# Mutating an antibody Fv against a YcgL domain-containing protein

The target, a YcgL domain-containing protein from Planctomycetota: MQPFHVYLYGPSQGPIATSFEDAADRLEQEPRLHFEPDGSFVWSLDAKEQIYGMLYDAQQQLQYVDLQGHCRLEIWQRLIVAIAGESADKCEVMVIPSRELKDLQAFERSKWGPLD

The starting Fv, numbered sequentially along each chain: VH: QVQLVESGGGVVRPGRSLRLSCAASGFSFIPAELNWVRQAPGKGLEWVAYINPLSLQIYYRDSVKGRFTISRDDSKNTLYLQMNSLRTEDTAVYYCARPPKGRIDSTVNLSKFFVWGLGTTVTVSS VL: DIVMTQSPLSLSVTPGEPASISCRSSQSLLEGNPFNFLDWYLQKPGHSPQLLIYLGSNRASGVPDRFSGSGSGTEYTLKISRVEAEDVGVYYCMQNFEYPITFGQGTKLEIK

Nothing was measured; all structures and effects on binding were computed.

## Variant 1

Heavy-chain I30->L/Q57->E improved the predicted affinity over the starting Fv. In CDR-H2, E57 lay against target H5 and Q68 as the glutamine had, and added a hydrogen bond to H5, while heavy-chain Y59 lost its own bond to that histidine. In CDR-H1, L30 grazed target V42, where isoleucine had made no steady contact. Neither mutation could be credited alone, and both entered the current lead.

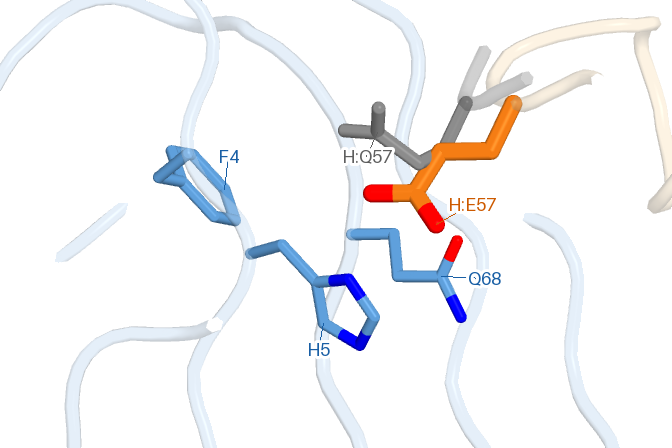
Heavy-chain Q57->E near target F4, H5 and Q68, with the old side chain gray, the new one orange and target residues blue. These views use one predicted model apiece and draw its polar contacts as dashes; the text goes by what most predictions agree on, which may be fewer bonds.

## Variant 2

Compared with the current lead, heavy-chain I104->K/F113->Y with light-chain L29->V was predicted to bind better. None of these positions had held a steady contact. In a shifted pose, CDR-H3 K104 met target A58 and formed a backbone-to-backbone hydrogen bond with target D57. Heavy-chain Y113 settled against target E36 and D38, hydrogen-bonding to E36, while light-chain V29 stayed out of contact. All three mutations were carried forward.

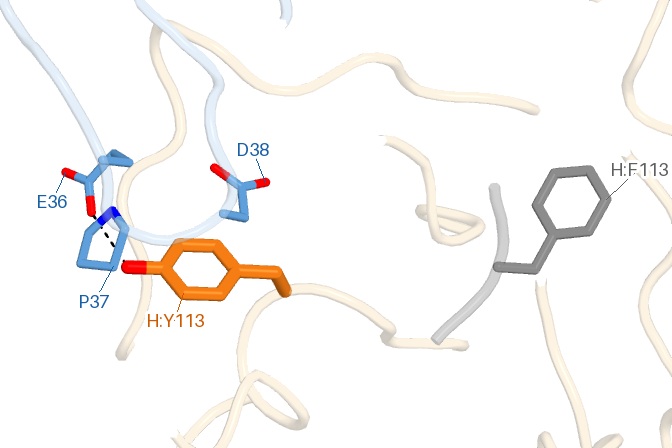
Heavy-chain F113->Y near target E36, P37 and D38, with the old binder laid onto the new pose.

## Variant 3

With heavy-chain P53->W and light-chain F37->Q, the modelled complex seemed more loosely bound. The CDR-H2 proline had rested on target Y52, and tryptophan also reached target V42, Q50 and I51. Light-chain position 37 traded packing against target Y56 for a hydrogen bond to target Y64. The added contacts may not have repaid the loss of proline's rigidity or phenylalanine's ring. The current lead stayed.

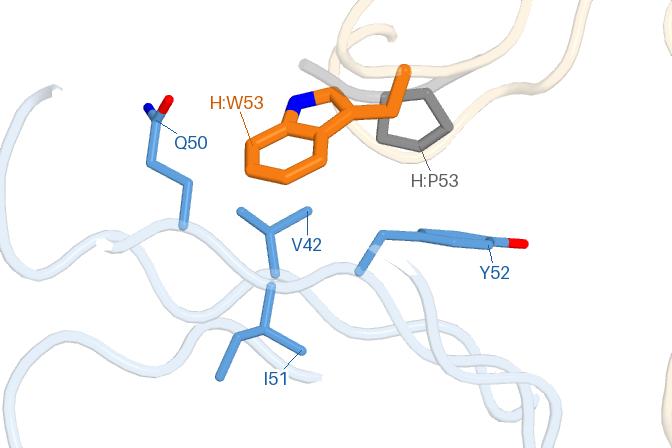
Heavy-chain P53->W beside target V42, Q50, I51 and Y52.

## Variant 4

By the model's reckoning, heavy-chain F29->L/L30->I/E57->Q bound about as well as the current lead. Position 29 made no steady contact either way, and I30 touched target H34 as well as V42. Heavy-chain Q57 kept the hydrogen bond to target H5 but lost the one to Q68. Although it was not adopted, this variant suggested that position 57 did not need a charge.

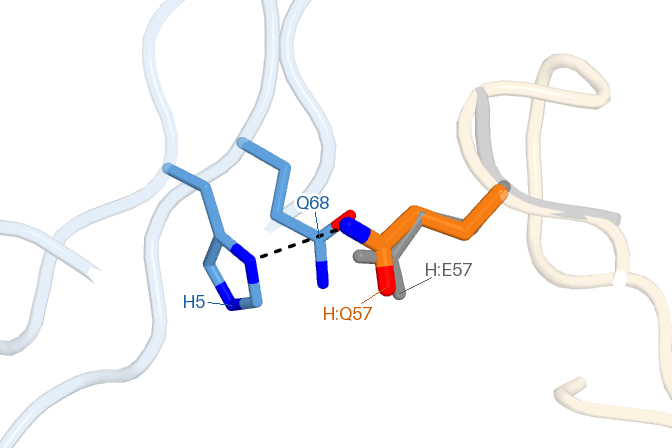
Heavy-chain E57->Q beside target H5 and Q68.

## Variant 5

The binding prediction for heavy-chain P99->L/K104->I with light-chain Y99->F was essentially no change. Position 99 lacked steady target contacts in both chains, before and after. Heavy-chain I104 preserved the lysine's contact with target A58 and its backbone bond to target D57. A main-chain bond can survive a change of side chain, which probably explained the tolerance. The current lead was retained.

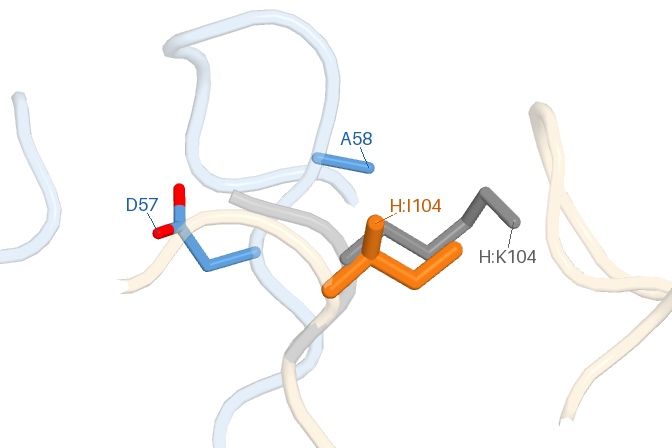
Heavy-chain K104->I beside target D57 and A58.

## Variant 6

The binder was altered by heavy-chain L110->I/Y113->S, and its predicted grip stayed much as it was. Isoleucine leaned on target D38 just as leucine had. Serine gave up the tyrosine's hydrogen bond and packing with target E36 and only brushed D38. Those tyrosine contacts therefore looked dispensable, at least alongside heavy-chain I110. Neither mutation was kept.

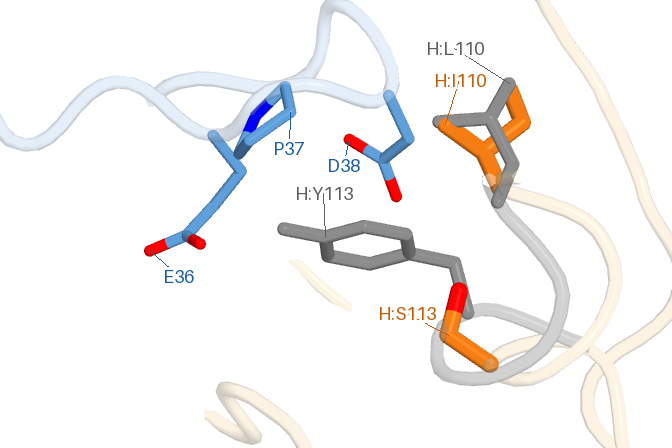
Heavy-chain L110->I/Y113->S near target E36, P37 and D38.

## Variant 7

Introducing heavy-chain L30->F/P53->M with light-chain N33->L compromised the predicted affinity. Heavy-chain F30 still met target V42, and M53 still met target Y52. Light-chain position 33 remained peripheral, skimming target A58 as well as Q63. Nearby, heavy-chain L54 lost target V42. The direct contacts explained little, although another setback involving heavy-chain P53 hinted that proline helped shape the loop. The variant was dropped.

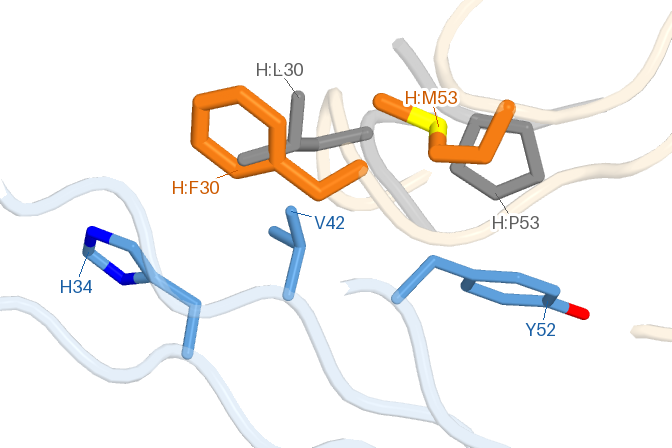
Heavy-chain L30->F/P53->M near target H34, V42 and Y52.

## Variant 8

Set against the current lead, heavy-chain P31->G/N52->K was computed to be about equivalent. Glycine exchanged the proline's packing against target H34, S40 and F41 for glancing contacts. Lysine kept the asparagine's hydrogen bond to target Q68, lay along target Y52 and Q68, and formed a salt bridge with target D66. Heavy-chain E57 lost its hydrogen bonds. Gains and losses may have cancelled, and the current lead stood.

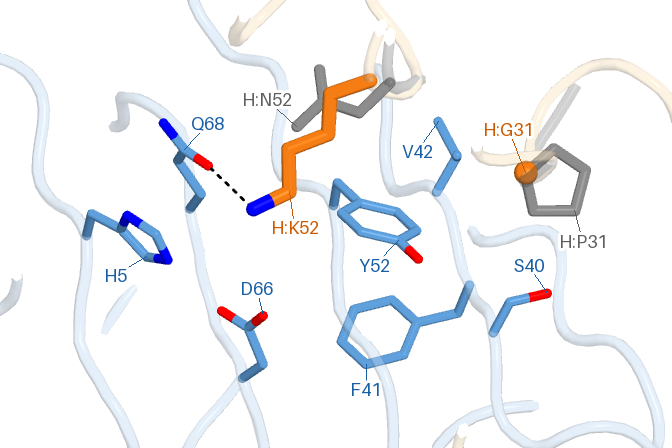
Heavy-chain P31->G/N52->K among target H5, S40, F41, V42, Y52, D66 and Q68.

## Variant 9

With heavy-chain E33->P/Y113->F, the predicted complex appeared looser. E33 had pressed against target Y52 and hydrogen-bonded to it, whereas proline scarcely reached it. Position 113 lost its hold on target E36 and D38, and the pose shifted. Since serine had been tolerated at 113, suspicion fell more on the proline, though this pairing could not prove it. Both mutations were discarded.

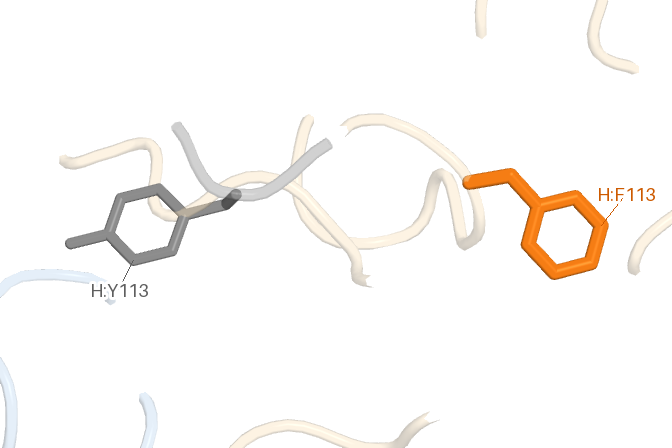
Heavy-chain Y113->F, with the old binder superimposed on the new pose.

## Variant 10

The model rated heavy-chain E57->Q with light-chain E31->Q about as good a binder as the current lead. Heavy-chain Q57 again kept the hydrogen bond to target H5. Light-chain Q31 retained the contacts with target Y7, Y9 and Y64, and replaced the salt bridge to target R99 with a hydrogen bond. At both positions, hydrogen bonding seemed sufficient without a charge. The current lead was unchanged.

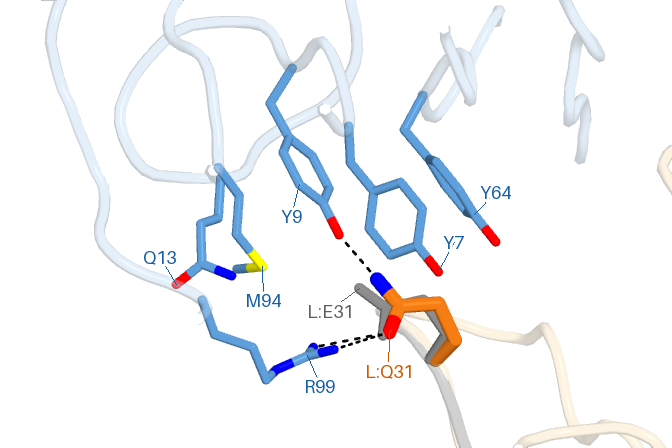
Light-chain E31->Q among target Y7, Y9, Q13, Y64, M94 and R99.

## Variant 11

For heavy-chain P53->W/R103->D, the binding prediction was a large loss. In CDR-H3, R103 had formed salt bridges with target E21 and D57, lain against target F20 and D38, and bonded to the backbone of target P37. Aspartate only grazed P37 and D38, and the pose moved. Heavy-chain W53 touched target V42 in addition to Y52.

Placing a short acid in an acidic patch was the likeliest cause, although the tryptophan had also appeared in an earlier setback. The variant was rejected.

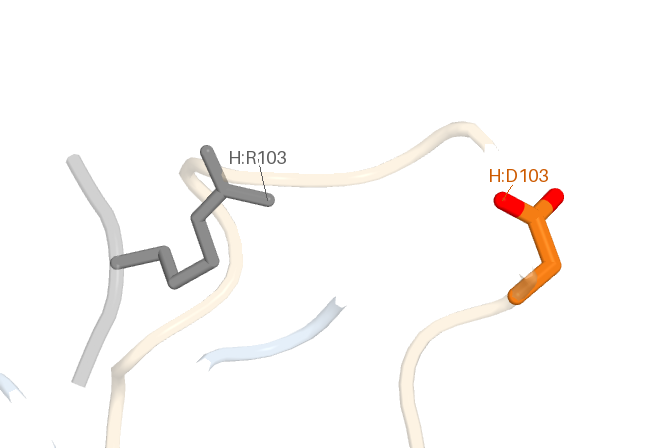
Heavy-chain R103->D, with the old binder laid onto the new pose.

## Variant 12

The binder received heavy-chain F29->L/N52->A, and its predicted grip tightened. Position 29 still had no steady target contact, while alanine surrendered the asparagine's hydrogen bond to target Q68. Heavy-chain L30 gained contact with target H34 and heavy-chain L56 with target Y52, but heavy-chain S28 lost its bonds to target H34 and E36.

The contacts did not readily explain the gain; smaller side chains may have let the loops settle differently. This variant became the current lead.

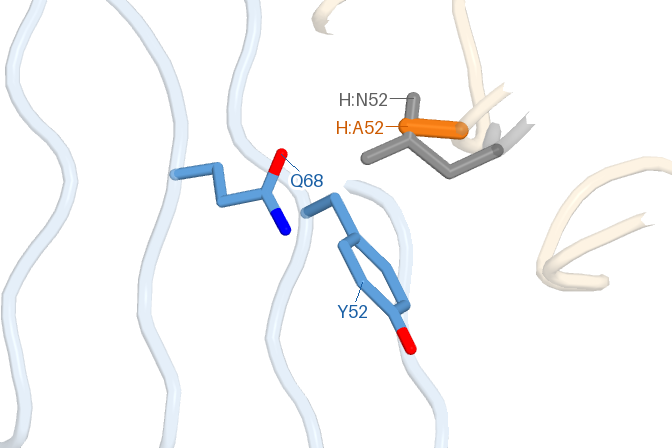
Heavy-chain N52->A beside target Y52 and Q68.

## Variant 13

Introducing heavy-chain S28->Y/R98->A/D105->V sharply reduced the predicted affinity. R98 had made a salt bridge with target D38 and a hydrogen bond to target S40. Heavy-chain D105 had touched target A58 and bonded to the backbone of target Q59 and Q60. Neither replacement held a steady contact, and the pose shifted, while position 28 remained marginal. Losing these polar anchors probably outweighed any relief from removing an acid near target D57. Nothing was carried forward.

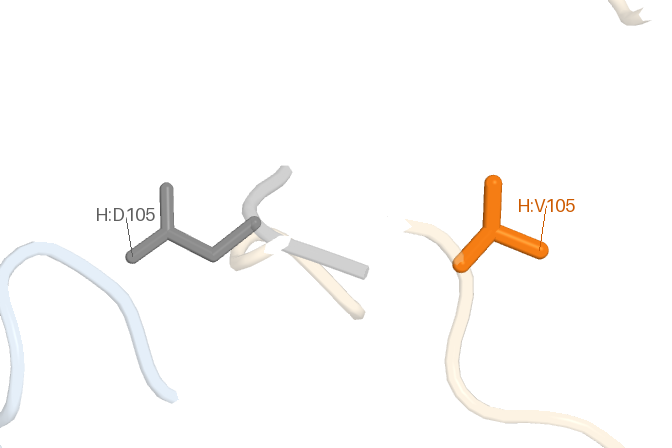
Heavy-chain D105->V, with the old binder overlaid on the new pose.

## Variant 14

Relative to the current lead, heavy-chain G102->Y with light-chain F97->Q was predicted to bind worse. The glycine had skimmed the target strand from M54 to D57, and tyrosine made similarly faint contacts with target D38, M54 and Y56. Light-chain position 97 brushed target R99 either way. These contacts gave no clear reason, though CDR-H3 may have needed glycine's backbone freedom. The current lead remained.

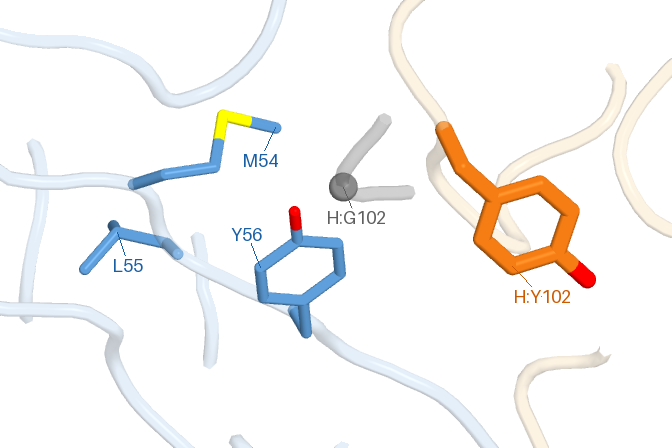
Heavy-chain G102->Y beside target M54, L55 and Y56.

## Variant 15

With light-chain E31->Q/P34->F, the modelled complex seemed about as tightly bound. Glutamine again swapped the salt bridge to target R99 for a hydrogen bond. Phenylalanine extended the proline's contact with target A58 to Q59 and Q63. Covering more of this polar surface brought no evident benefit, and the variant was not adopted.

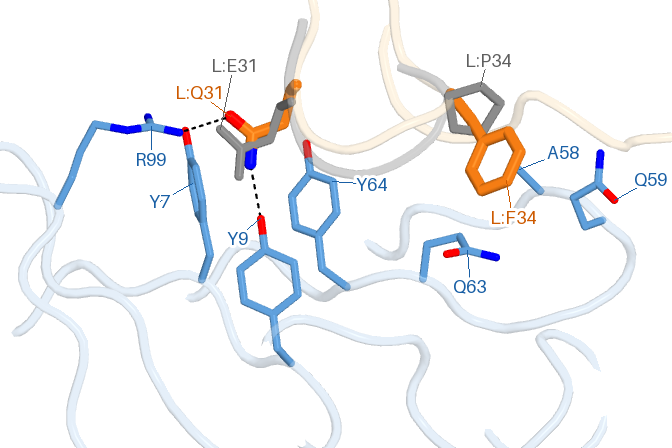
Light-chain E31->Q/P34->F among target Y7, Y9, A58, Q59, Q63, Y64 and R99.

## Variant 16

By the model's estimate, heavy-chain L30->M/E33->I was a weaker binder than the current lead. Methionine preserved the contacts with target H34 and V42. Isoleucine still lay against target Y52 but could not hydrogen-bond to it, and heavy-chain E57 lost its bond to target H5. Taken with the earlier proline at position 33, this suggested that the glutamate was worth keeping despite the like charge of nearby target D66. The variant was set aside.

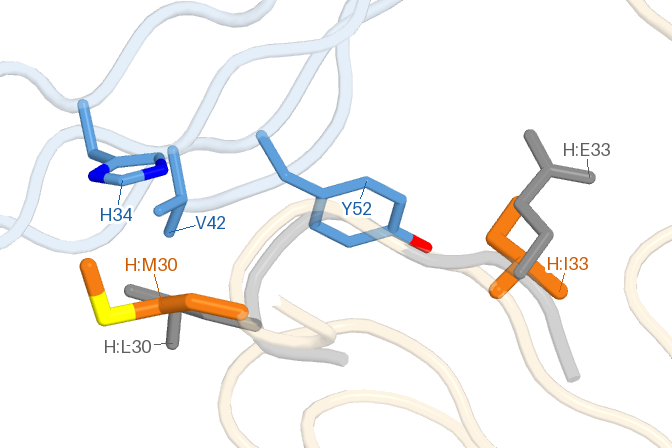
Heavy-chain L30->M/E33->I near target H34, V42 and Y52.

## Variant 17

The prediction for heavy-chain L30->F/K104->I was no appreciable change in binding. F30 kept the leucine's contacts with target H34 and V42, and I104 kept the lysine's with target D57 and A58. Phenylalanine's acceptance here made it a less likely cause of the setback in variant 7. The current lead was retained.

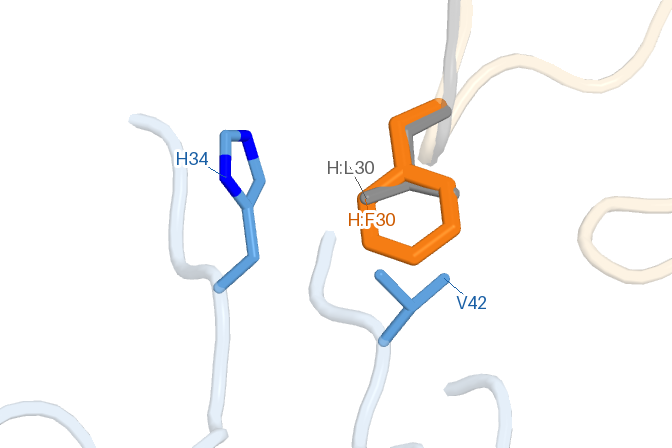
Heavy-chain L30->F beside target H34 and V42.

## The final design and what the target wants

The best design was variant 12, predicted to bind far better than the starting Fv. It carried heavy-chain F29->L/I30->L/N52->A/Q57->E/I104->K/F113->Y and light-chain L29->V.

Its sequence: VH: QVQLVESGGGVVRPGRSLRLSCAASGFSLLPAELNWVRQAPGKGLEWVAYIAPLSLEIYYRDSVKGRFTISRDDSKNTLYLQMNSLRTEDTAVYYCARPPKGRKDSTVNLSKYFVWGLGTTVTVSS VL: DIVMTQSPLSLSVTPGEPASISCRSSQSVLEGNPFNFLDWYLQKPGHSPQLLIYLGSNRASGVPDRFSGSGSGTEYTLKISRVEAEDVGVYYCMQNFEYPITFGQGTKLEIK

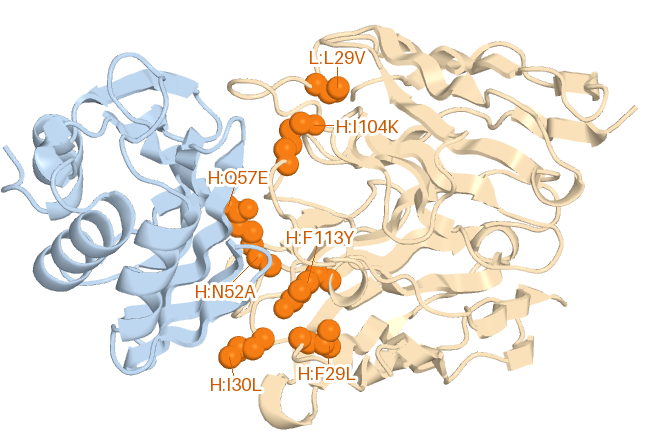
The final complex, with the target pale blue, the binder pale orange and side chains that differ from the start as orange spheres.

The predictions favored a CDR-H3 with arginines facing the target's acids: heavy-chain R98 at target D38, and heavy-chain R103 at target E21 and D57. They also favored a hydrogen-bond acceptor, heavy-chain D105, for the backbone of target Q59 and Q60. Around target Y52, they preferred a hydrogen-bonding glutamate at heavy-chain 33 and proline at 53, with leucines at 54 and 56 covering the adjoining surface. Light-chain F35 and F37 supplied aromatic contact with target Y56.

Other positions looked more permissive. Heavy-chain 30 accepted several hydrophobic residues against target V42, heavy-chain 104 bonded through its backbone as lysine or isoleucine, and heavy-chain 113 tolerated serine. Glutamate or glutamine served at heavy-chain 57 and light-chain 31.

Because mutations came in groups, each preference remained an inference. The predictions argued most strongly against removing or reversing the charges of the CDR-H3 anchors, and also against nonpolar replacements at heavy-chain 33 and added bulk at heavy-chain 53 or 102.